Client: A phenylalanine on one of the target's loops sits among several nanobody side chains. I'd like to understand the site around it.

The target is a nuclease homologue from Alphaproteobacteria: MLTAAIIVCASLYAIDGDTAKCDGTNLRMLGDGTPYVDGVDTPESGKRAKCPYERQLAEKATRRFAELLRDPNLTIEDSGERGPFNRPLVRFRLGDGRTAGAILLSEDLARVWHRGRHIDWCR

The starting nanobody is: EVQLVESGGGLVQTGGSLRLSCTASGSLSRFIDMGWYRQVPGTQYELVAGIIDGVKLTYEDSVKGRFTISRDNAKNTLYLQMNSLKPEDTGMYYCAGLARKEFDASWGQGTQVTVSS

Predicted starting complex, target first:
């Protein structure tokens, strides 16, 4: 009887490597087995990327995440936790049981992030 | 690395007004969401007012019609205009900003607002 809380979206698309928009609401990705999984930074206007590699990686991560969101058996698991400005924190689960976060980590398009630790994508 | 600094708090009588300001060491345009939180001692932080996705204004029910959030990109400043203040508005007010891709918001150190009877 008990099931995970599931979010259903009529419109779902990736905004960047770790955030998707579901019917006007931003959903922030949680990592696979950790509370914080960084995606790749999306350049704000070109000047926020610290190097060309970070910008290129951000584009790849966003595209890859968008591909994963098209899985016909995709489910969106609502953790019940909320981030800043009441953003839902969720997991994107594919039909084969892996999460989008785990896949992006395995493809080096995301890195595990912990509070208080700074990630330098240019190294 | 971006620092947020609040100002404009203080002591005011019931029915009075205050305007809080928040300045950033970097550009405010880096934040996709910005807003004001408050904490009454011994309670959790509450989102009082926010600008979401750069355009959507949200307010806590208890402040609707009395508080107005705005920002001035030329001055790199976020504002909270607080009118018709009540003793229950007393608390520490924090400016917060969430950049794209970041998990946690950046927070200021807070400015005290005290509303006397």

Consultant: That is the target's Phe85, numbering each chain sequentially rather than by an antibody scheme. Every structure here, and every gain, loss or tie, is a computed estimate, not a measurement. Each mutant is compared with the working design, the best so far.

Client: What about D33F with K101N? The binder's Asp33, in CDR1, rests against target Phe85, and its Lys101, in CDR3, against target Asp41.

Consultant: A large predicted loss, with no reliable pose. Both edits remove a charge and one adds bulk, but their effects can't be separated.

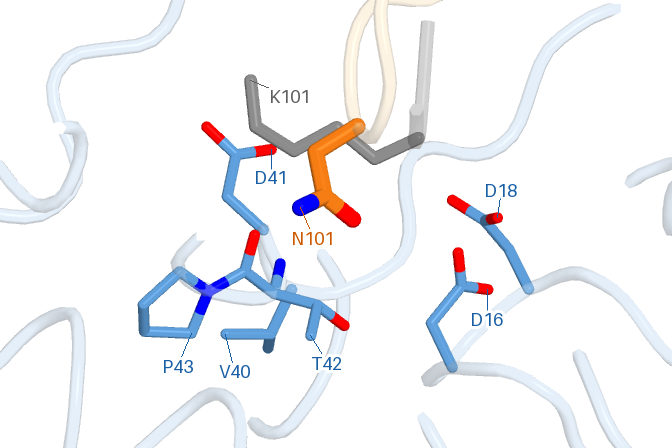
K101N laid onto the earlier pose, with the old side chain gray, the new one orange, and target residues including Asp18 and Asp41 blue. Each close-up shows one of several predicted models, with close polar atoms joined by dashes; some don't hold up in repeat predictions, and the text doesn't count them.

Client: And D104Q? Asp104 in CDR3 forms a salt bridge with the target's Arg115.

Consultant: It is a poorer predicted binder. Gln104 lies against target Trp113 instead, which probably doesn't repay the lost charge pairing.

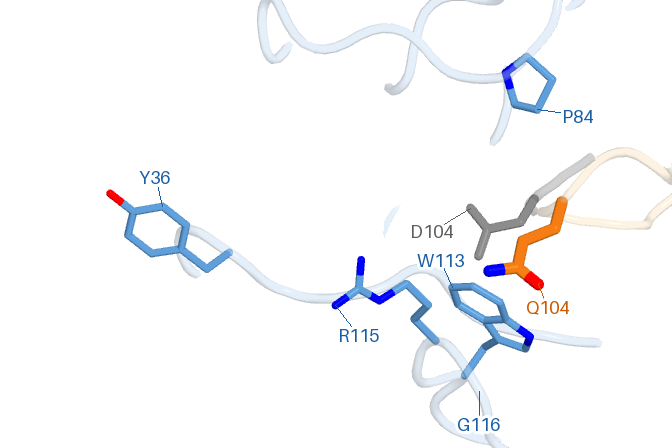
D104Q beside target Trp113 and Arg115.

Client: Suppose D104V replaces that bridging aspartate, while K56L changes a CDR2 lysine that grazes target Gly24.

Consultant: Expect a much weaker binder; the model can't place it confidently. Valine cannot pair with Arg115, though K56L may contribute too.

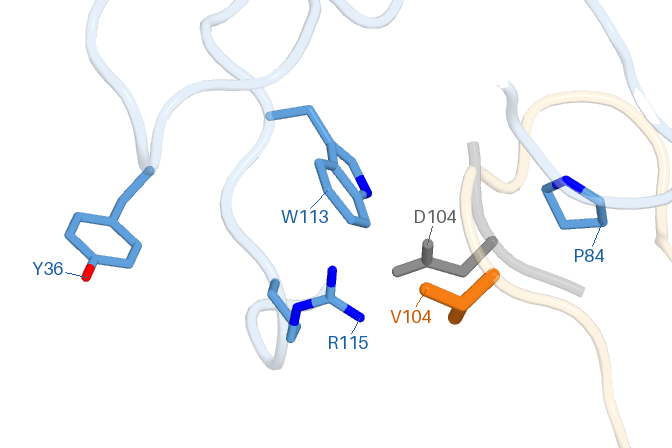
D104V near target Trp113 and Arg115.

Client: How about D53N with F103N? In CDR2, Asp53 pairs with target Lys21 and hydrogen-bonds to Asn26. In CDR3, Phe103 nestles among the target's Arg28, Leu30, Tyr36, Leu89 and Trp113.

Consultant: The pair is predicted to destabilize the complex severely, leaving no trustworthy pose. Losing either the salt bridge or the ring could be responsible.

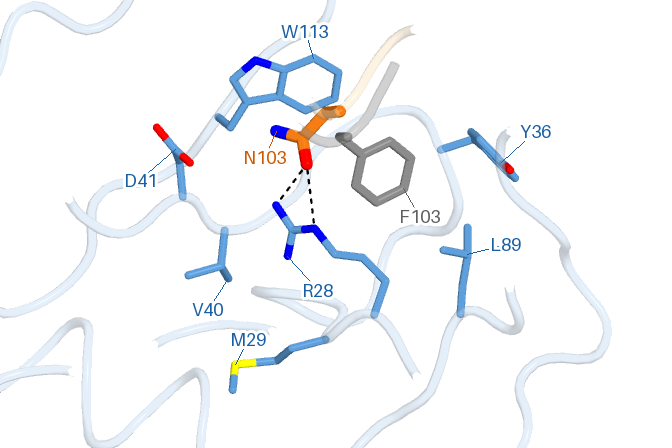
F103N among target Arg28, Tyr36, Leu89 and Trp113.

Client: What does L98V do? Leu98 in CDR3 lies against the target's Pro84, Phe85 and Arg87.

Consultant: It gives a predicted loss. Val98 keeps Pro84 and Phe85 but misses Arg87, and the binder's Arg100 gains a salt bridge to target Asp16 while nearing the like-charged Arg48. A short side chain that branches beside the backbone may fit poorly here.

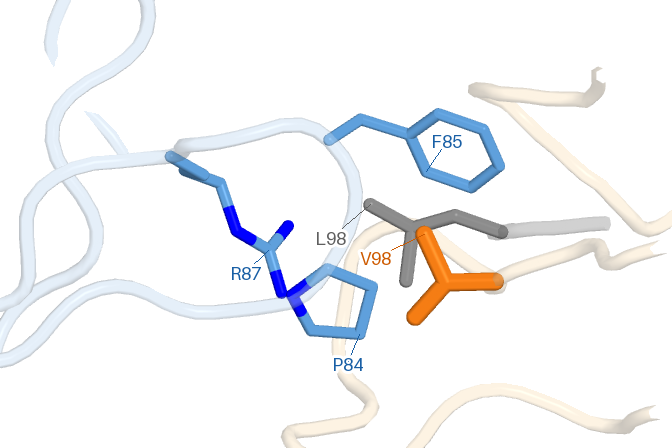
L98V with target Pro84, Phe85 and Arg87.

Client: And F103E, replacing the binder's ring in that pocket beside target Trp113?

Consultant: A far poorer predicted binder, without a dependable pose. Burying a carboxylate among mostly hydrophobic side chains is probably costly, even with target Arg28 nearby.

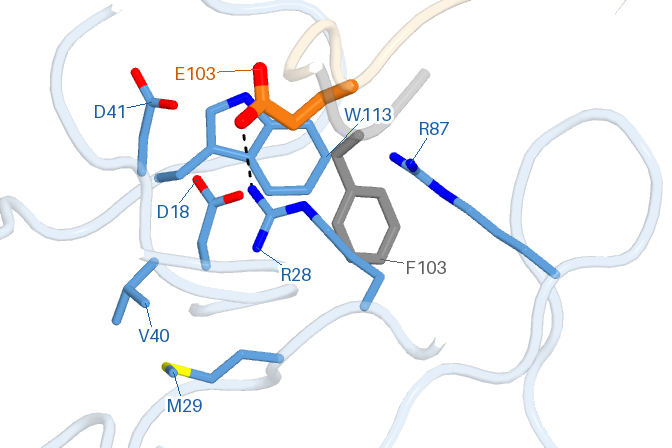
F103E near target Arg28 and Trp113.

Client: What about D33E, lengthening the binder's aspartate that touches target Phe85?

Consultant: The predicted loss is large, and no clear pose emerges. The charge is unchanged, so this position seems sensitive to length and geometry.

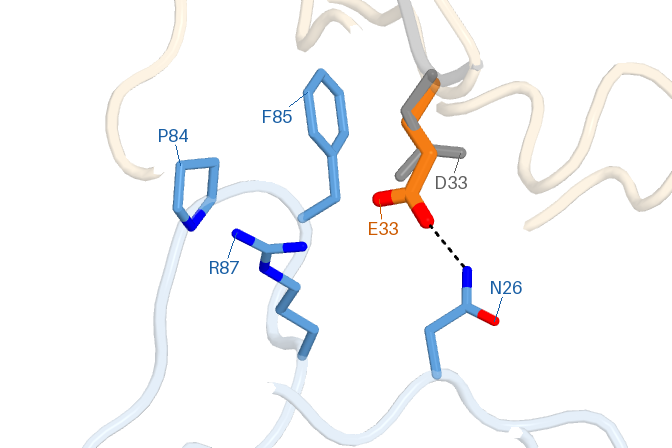
D33E beside target Phe85 and Arg87.

Client: Take D33L at that same Phe85 contact, plus S29E, where the CDR1 serine has no steady partner.

Consultant: It is expected to be a much weaker binder, with its placement unresolved. That fits a need for aspartate at 33, although S29E isn't cleared.

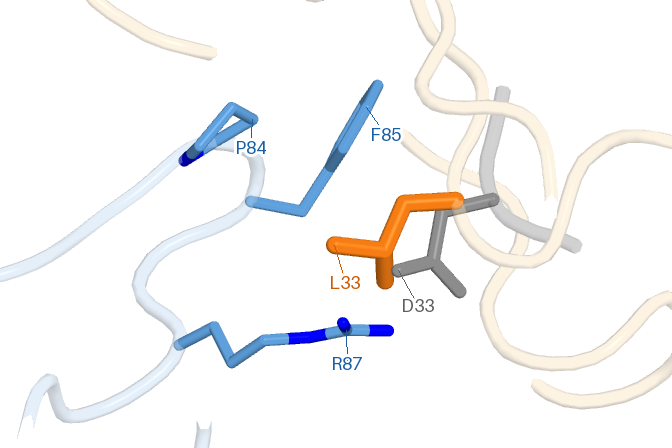
D33L laid onto the earlier pose, near target Pro84, Phe85 and Arg87.

Client: And D53P with G97L? The binder's Asp53 holds target Lys21 and Asn26, while Gly97 in CDR3 just brushes Phe85.

Consultant: They are predicted to destabilize the complex greatly, and no convincing pose remains. Proline gives up the polar contacts and constrains the backbone, while leucine may crowd the glycine's space. Either could matter.

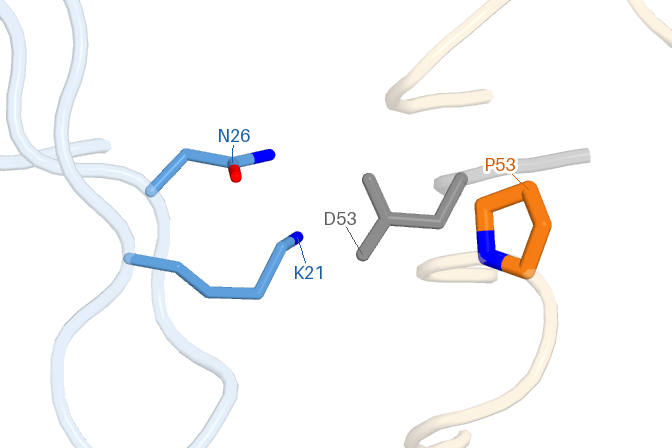
D53P near target Lys21 and Asn26.

Client: What if D33E joins L98F? Both original residues touch target Phe85, and Leu98 also meets Pro84 and Arg87.

Consultant: Another large predicted loss with no reliable pose. D33E does that alone, so we learn little about phenylalanine at 98.

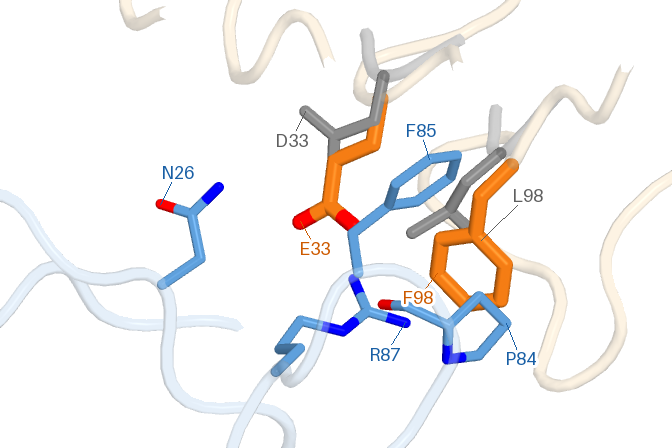
L98F and D33E around target Pro84, Phe85 and Arg87.

Client: How does F103V fare, in the target pocket running from Arg28 to Trp113?

Consultant: It is a poorer predicted binder. Val103 touches only Trp113. Unlike glutamate it preserves a pose, which suggests that a hydrophobic group is tolerated but must be larger to fill the pocket.

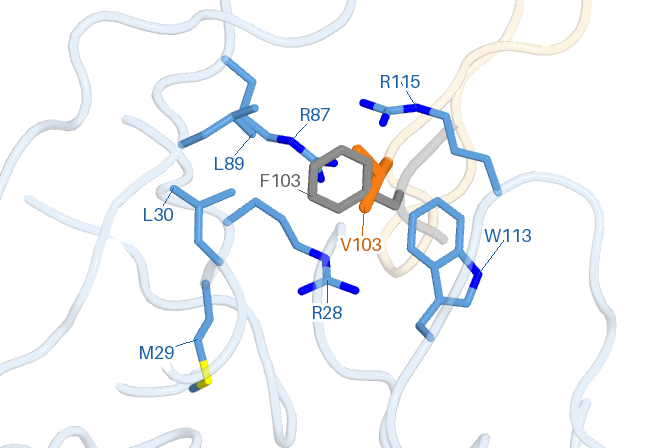
F103V among target Arg28, Leu30, Leu89 and Trp113.

Client: And L98I, an isomer of the leucine lying against target Pro84, Phe85 and Arg87?

Consultant: It is expected to be a weaker binder. Like valine, Ile98 keeps Pro84 and Phe85 and loses Arg87. With size unchanged, branching beside the backbone becomes the likelier problem.

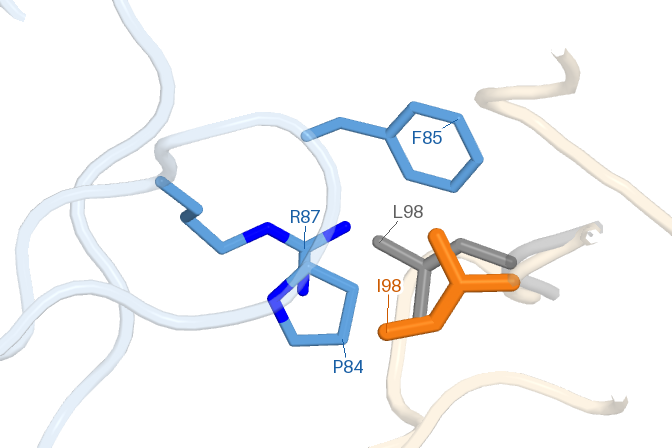
L98I with target Pro84, Phe85 and Arg87.

Client: What about L98Q, putting an amide where that leucine meets the same three target residues?

Consultant: A predicted gain, and it becomes the working design. Gln98 also touches just Pro84 and Phe85, so losing Arg87 can't by itself explain the valine and isoleucine results. The binder's framework Tyr37 moves its hydrogen bond from the Phe85 backbone to that of Pro84, and binder Ala96 now meets Phe85. A flexible side chain without that early branch may let this patch settle, though the contacts don't establish why.

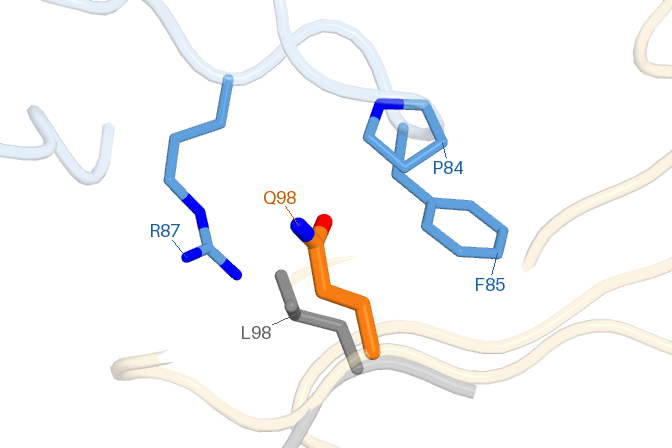
L98Q with target Pro84, Phe85 and Arg87.

Client: On that background, what about G54E with F103Y? Gly54 in CDR2 has no steady contact, and Phe103 occupies the target pocket, now touching Gly39 too.

Consultant: The pair is predicted to stabilize the complex, and both edits join the working design. Tyr103 keeps most of the ring's packing and adds hydrogen bonds to target Arg28 and the backbone of Met29 and Val40. The binder's Gln98 and Ala99 also engage target Arg87. Glu54 finds no steady partner, so the new hydroxyl is a plausible cause, but neither edit is tested alone.

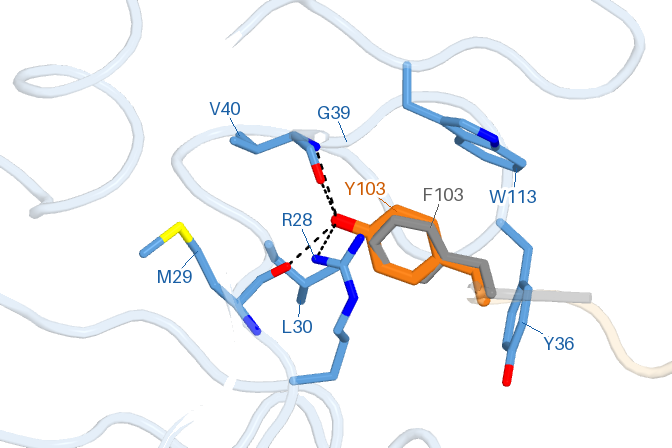
F103Y among target Arg28, Met29, Tyr36, Val40 and Trp113.

Client: And K101R? The binder's Lys101 now lies against target Asp16, Asp18 and Glu44, forms a salt bridge with Asp18, and hydrogen-bonds to Thr42 and, through its own backbone, to Arg28.

Consultant: A far poorer predicted binder. Arg101 keeps the Arg28 bond and pairs with target Asp41 and Glu44, but abandons Asp18 and Thr42. Binder residues 98 and 99 also let go of Arg87. Lysine's compact tip probably fits this acidic niche in a way the broad guanidinium cannot.

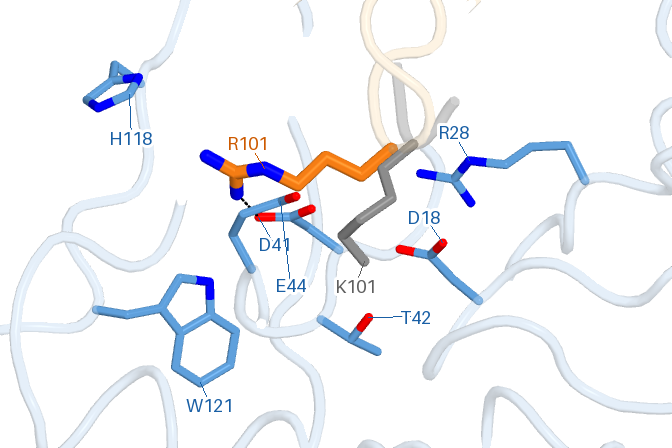
K101R near target Asp18, Asp41, Thr42 and Glu44.

Client: What does Q98R do, with the binder's Gln98 resting on target Pro84, Phe85 and Arg87?

Consultant: It brings a large predicted loss. Arg98 still touches Phe85 but puts positive charge beside Arg87. The salt bridge that binder Asp33 makes to Arg87 in the working design disappears, as does binder Asp53's bond to target Asn26. Repulsion plausibly unsettles the patch.

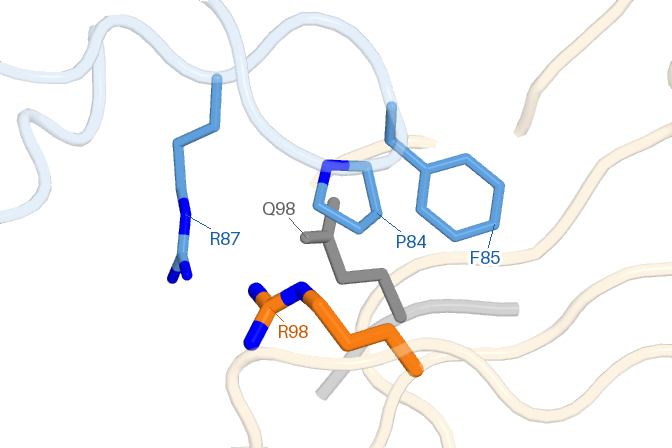
Q98R with target Pro84, Phe85 and Arg87.

Client: And Q98W with K101L? Gln98 lies along the target's Phe85 loop, and Lys101 holds target Asp18 and Thr42.

Consultant: It is expected to be a much weaker binder, with no credible pose. Tryptophan may be too bulky, and leucine offers acidic residues no partner, but the blame can't be divided.

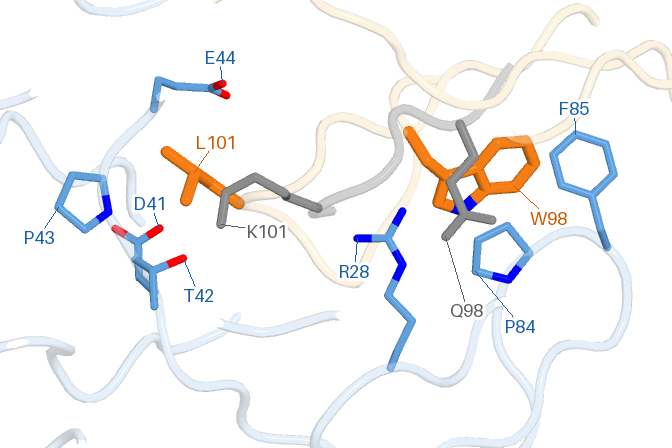
K101L and Q98W, with target residues including Asp41, Thr42, Glu44 and Phe85.

Client: Which design comes out best overall?

Consultant: The one carrying G54E, L98Q and F103Y. It is a far better predicted binder than the start, with a confidently modelled interface.

Its sequence is: EVQLVESGGGLVQTGGSLRLSCTASGSLSRFIDMGWYRQVPGTQYELVAGIIDEVKLTYEDSVKGRFTISRDNAKNTLYLQMNSLKPEDTGMYYCAGQARKEYDASWGQGTQVTVSS

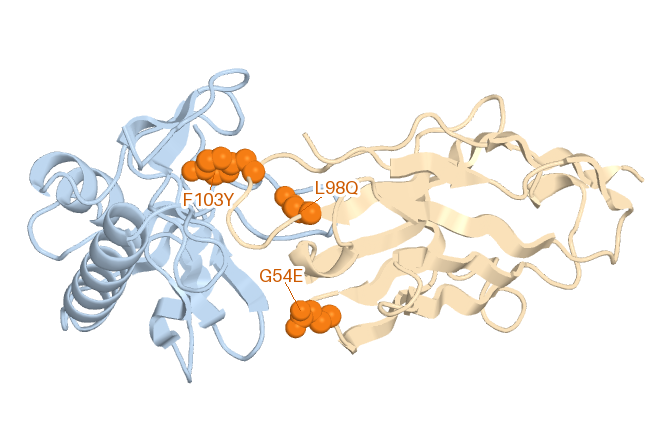
The final complex, with the target pale blue, the binder pale orange and the changed side chains as orange spheres.

Client: So what does this target want from a binder?

Consultant: The predictions favor a close fit around target Phe85, supplied by the binder's Asp33, Leu47, Ile52, Ala96 and Gln98. Position 33 prefers aspartate, which pairs with target Arg87; even glutamate fares badly. Position 98 does best with glutamine, so avoid early branching or positive charge there.

At binder position 103, they favor an aromatic ring in the pocket beside target Trp113, probably tyrosine for its hydrogen bonds, and disfavor small or acidic replacements. They favor lysine over arginine at 101, facing target Asp18 and Thr42, and aspartate at 104, facing Arg115. Binder Asp53 against target Lys21 also looks worth keeping, though it is only ever changed alongside another edit. Throughout, the predictions reward shape as well as charge, so a conservative-looking swap should not be assumed harmless.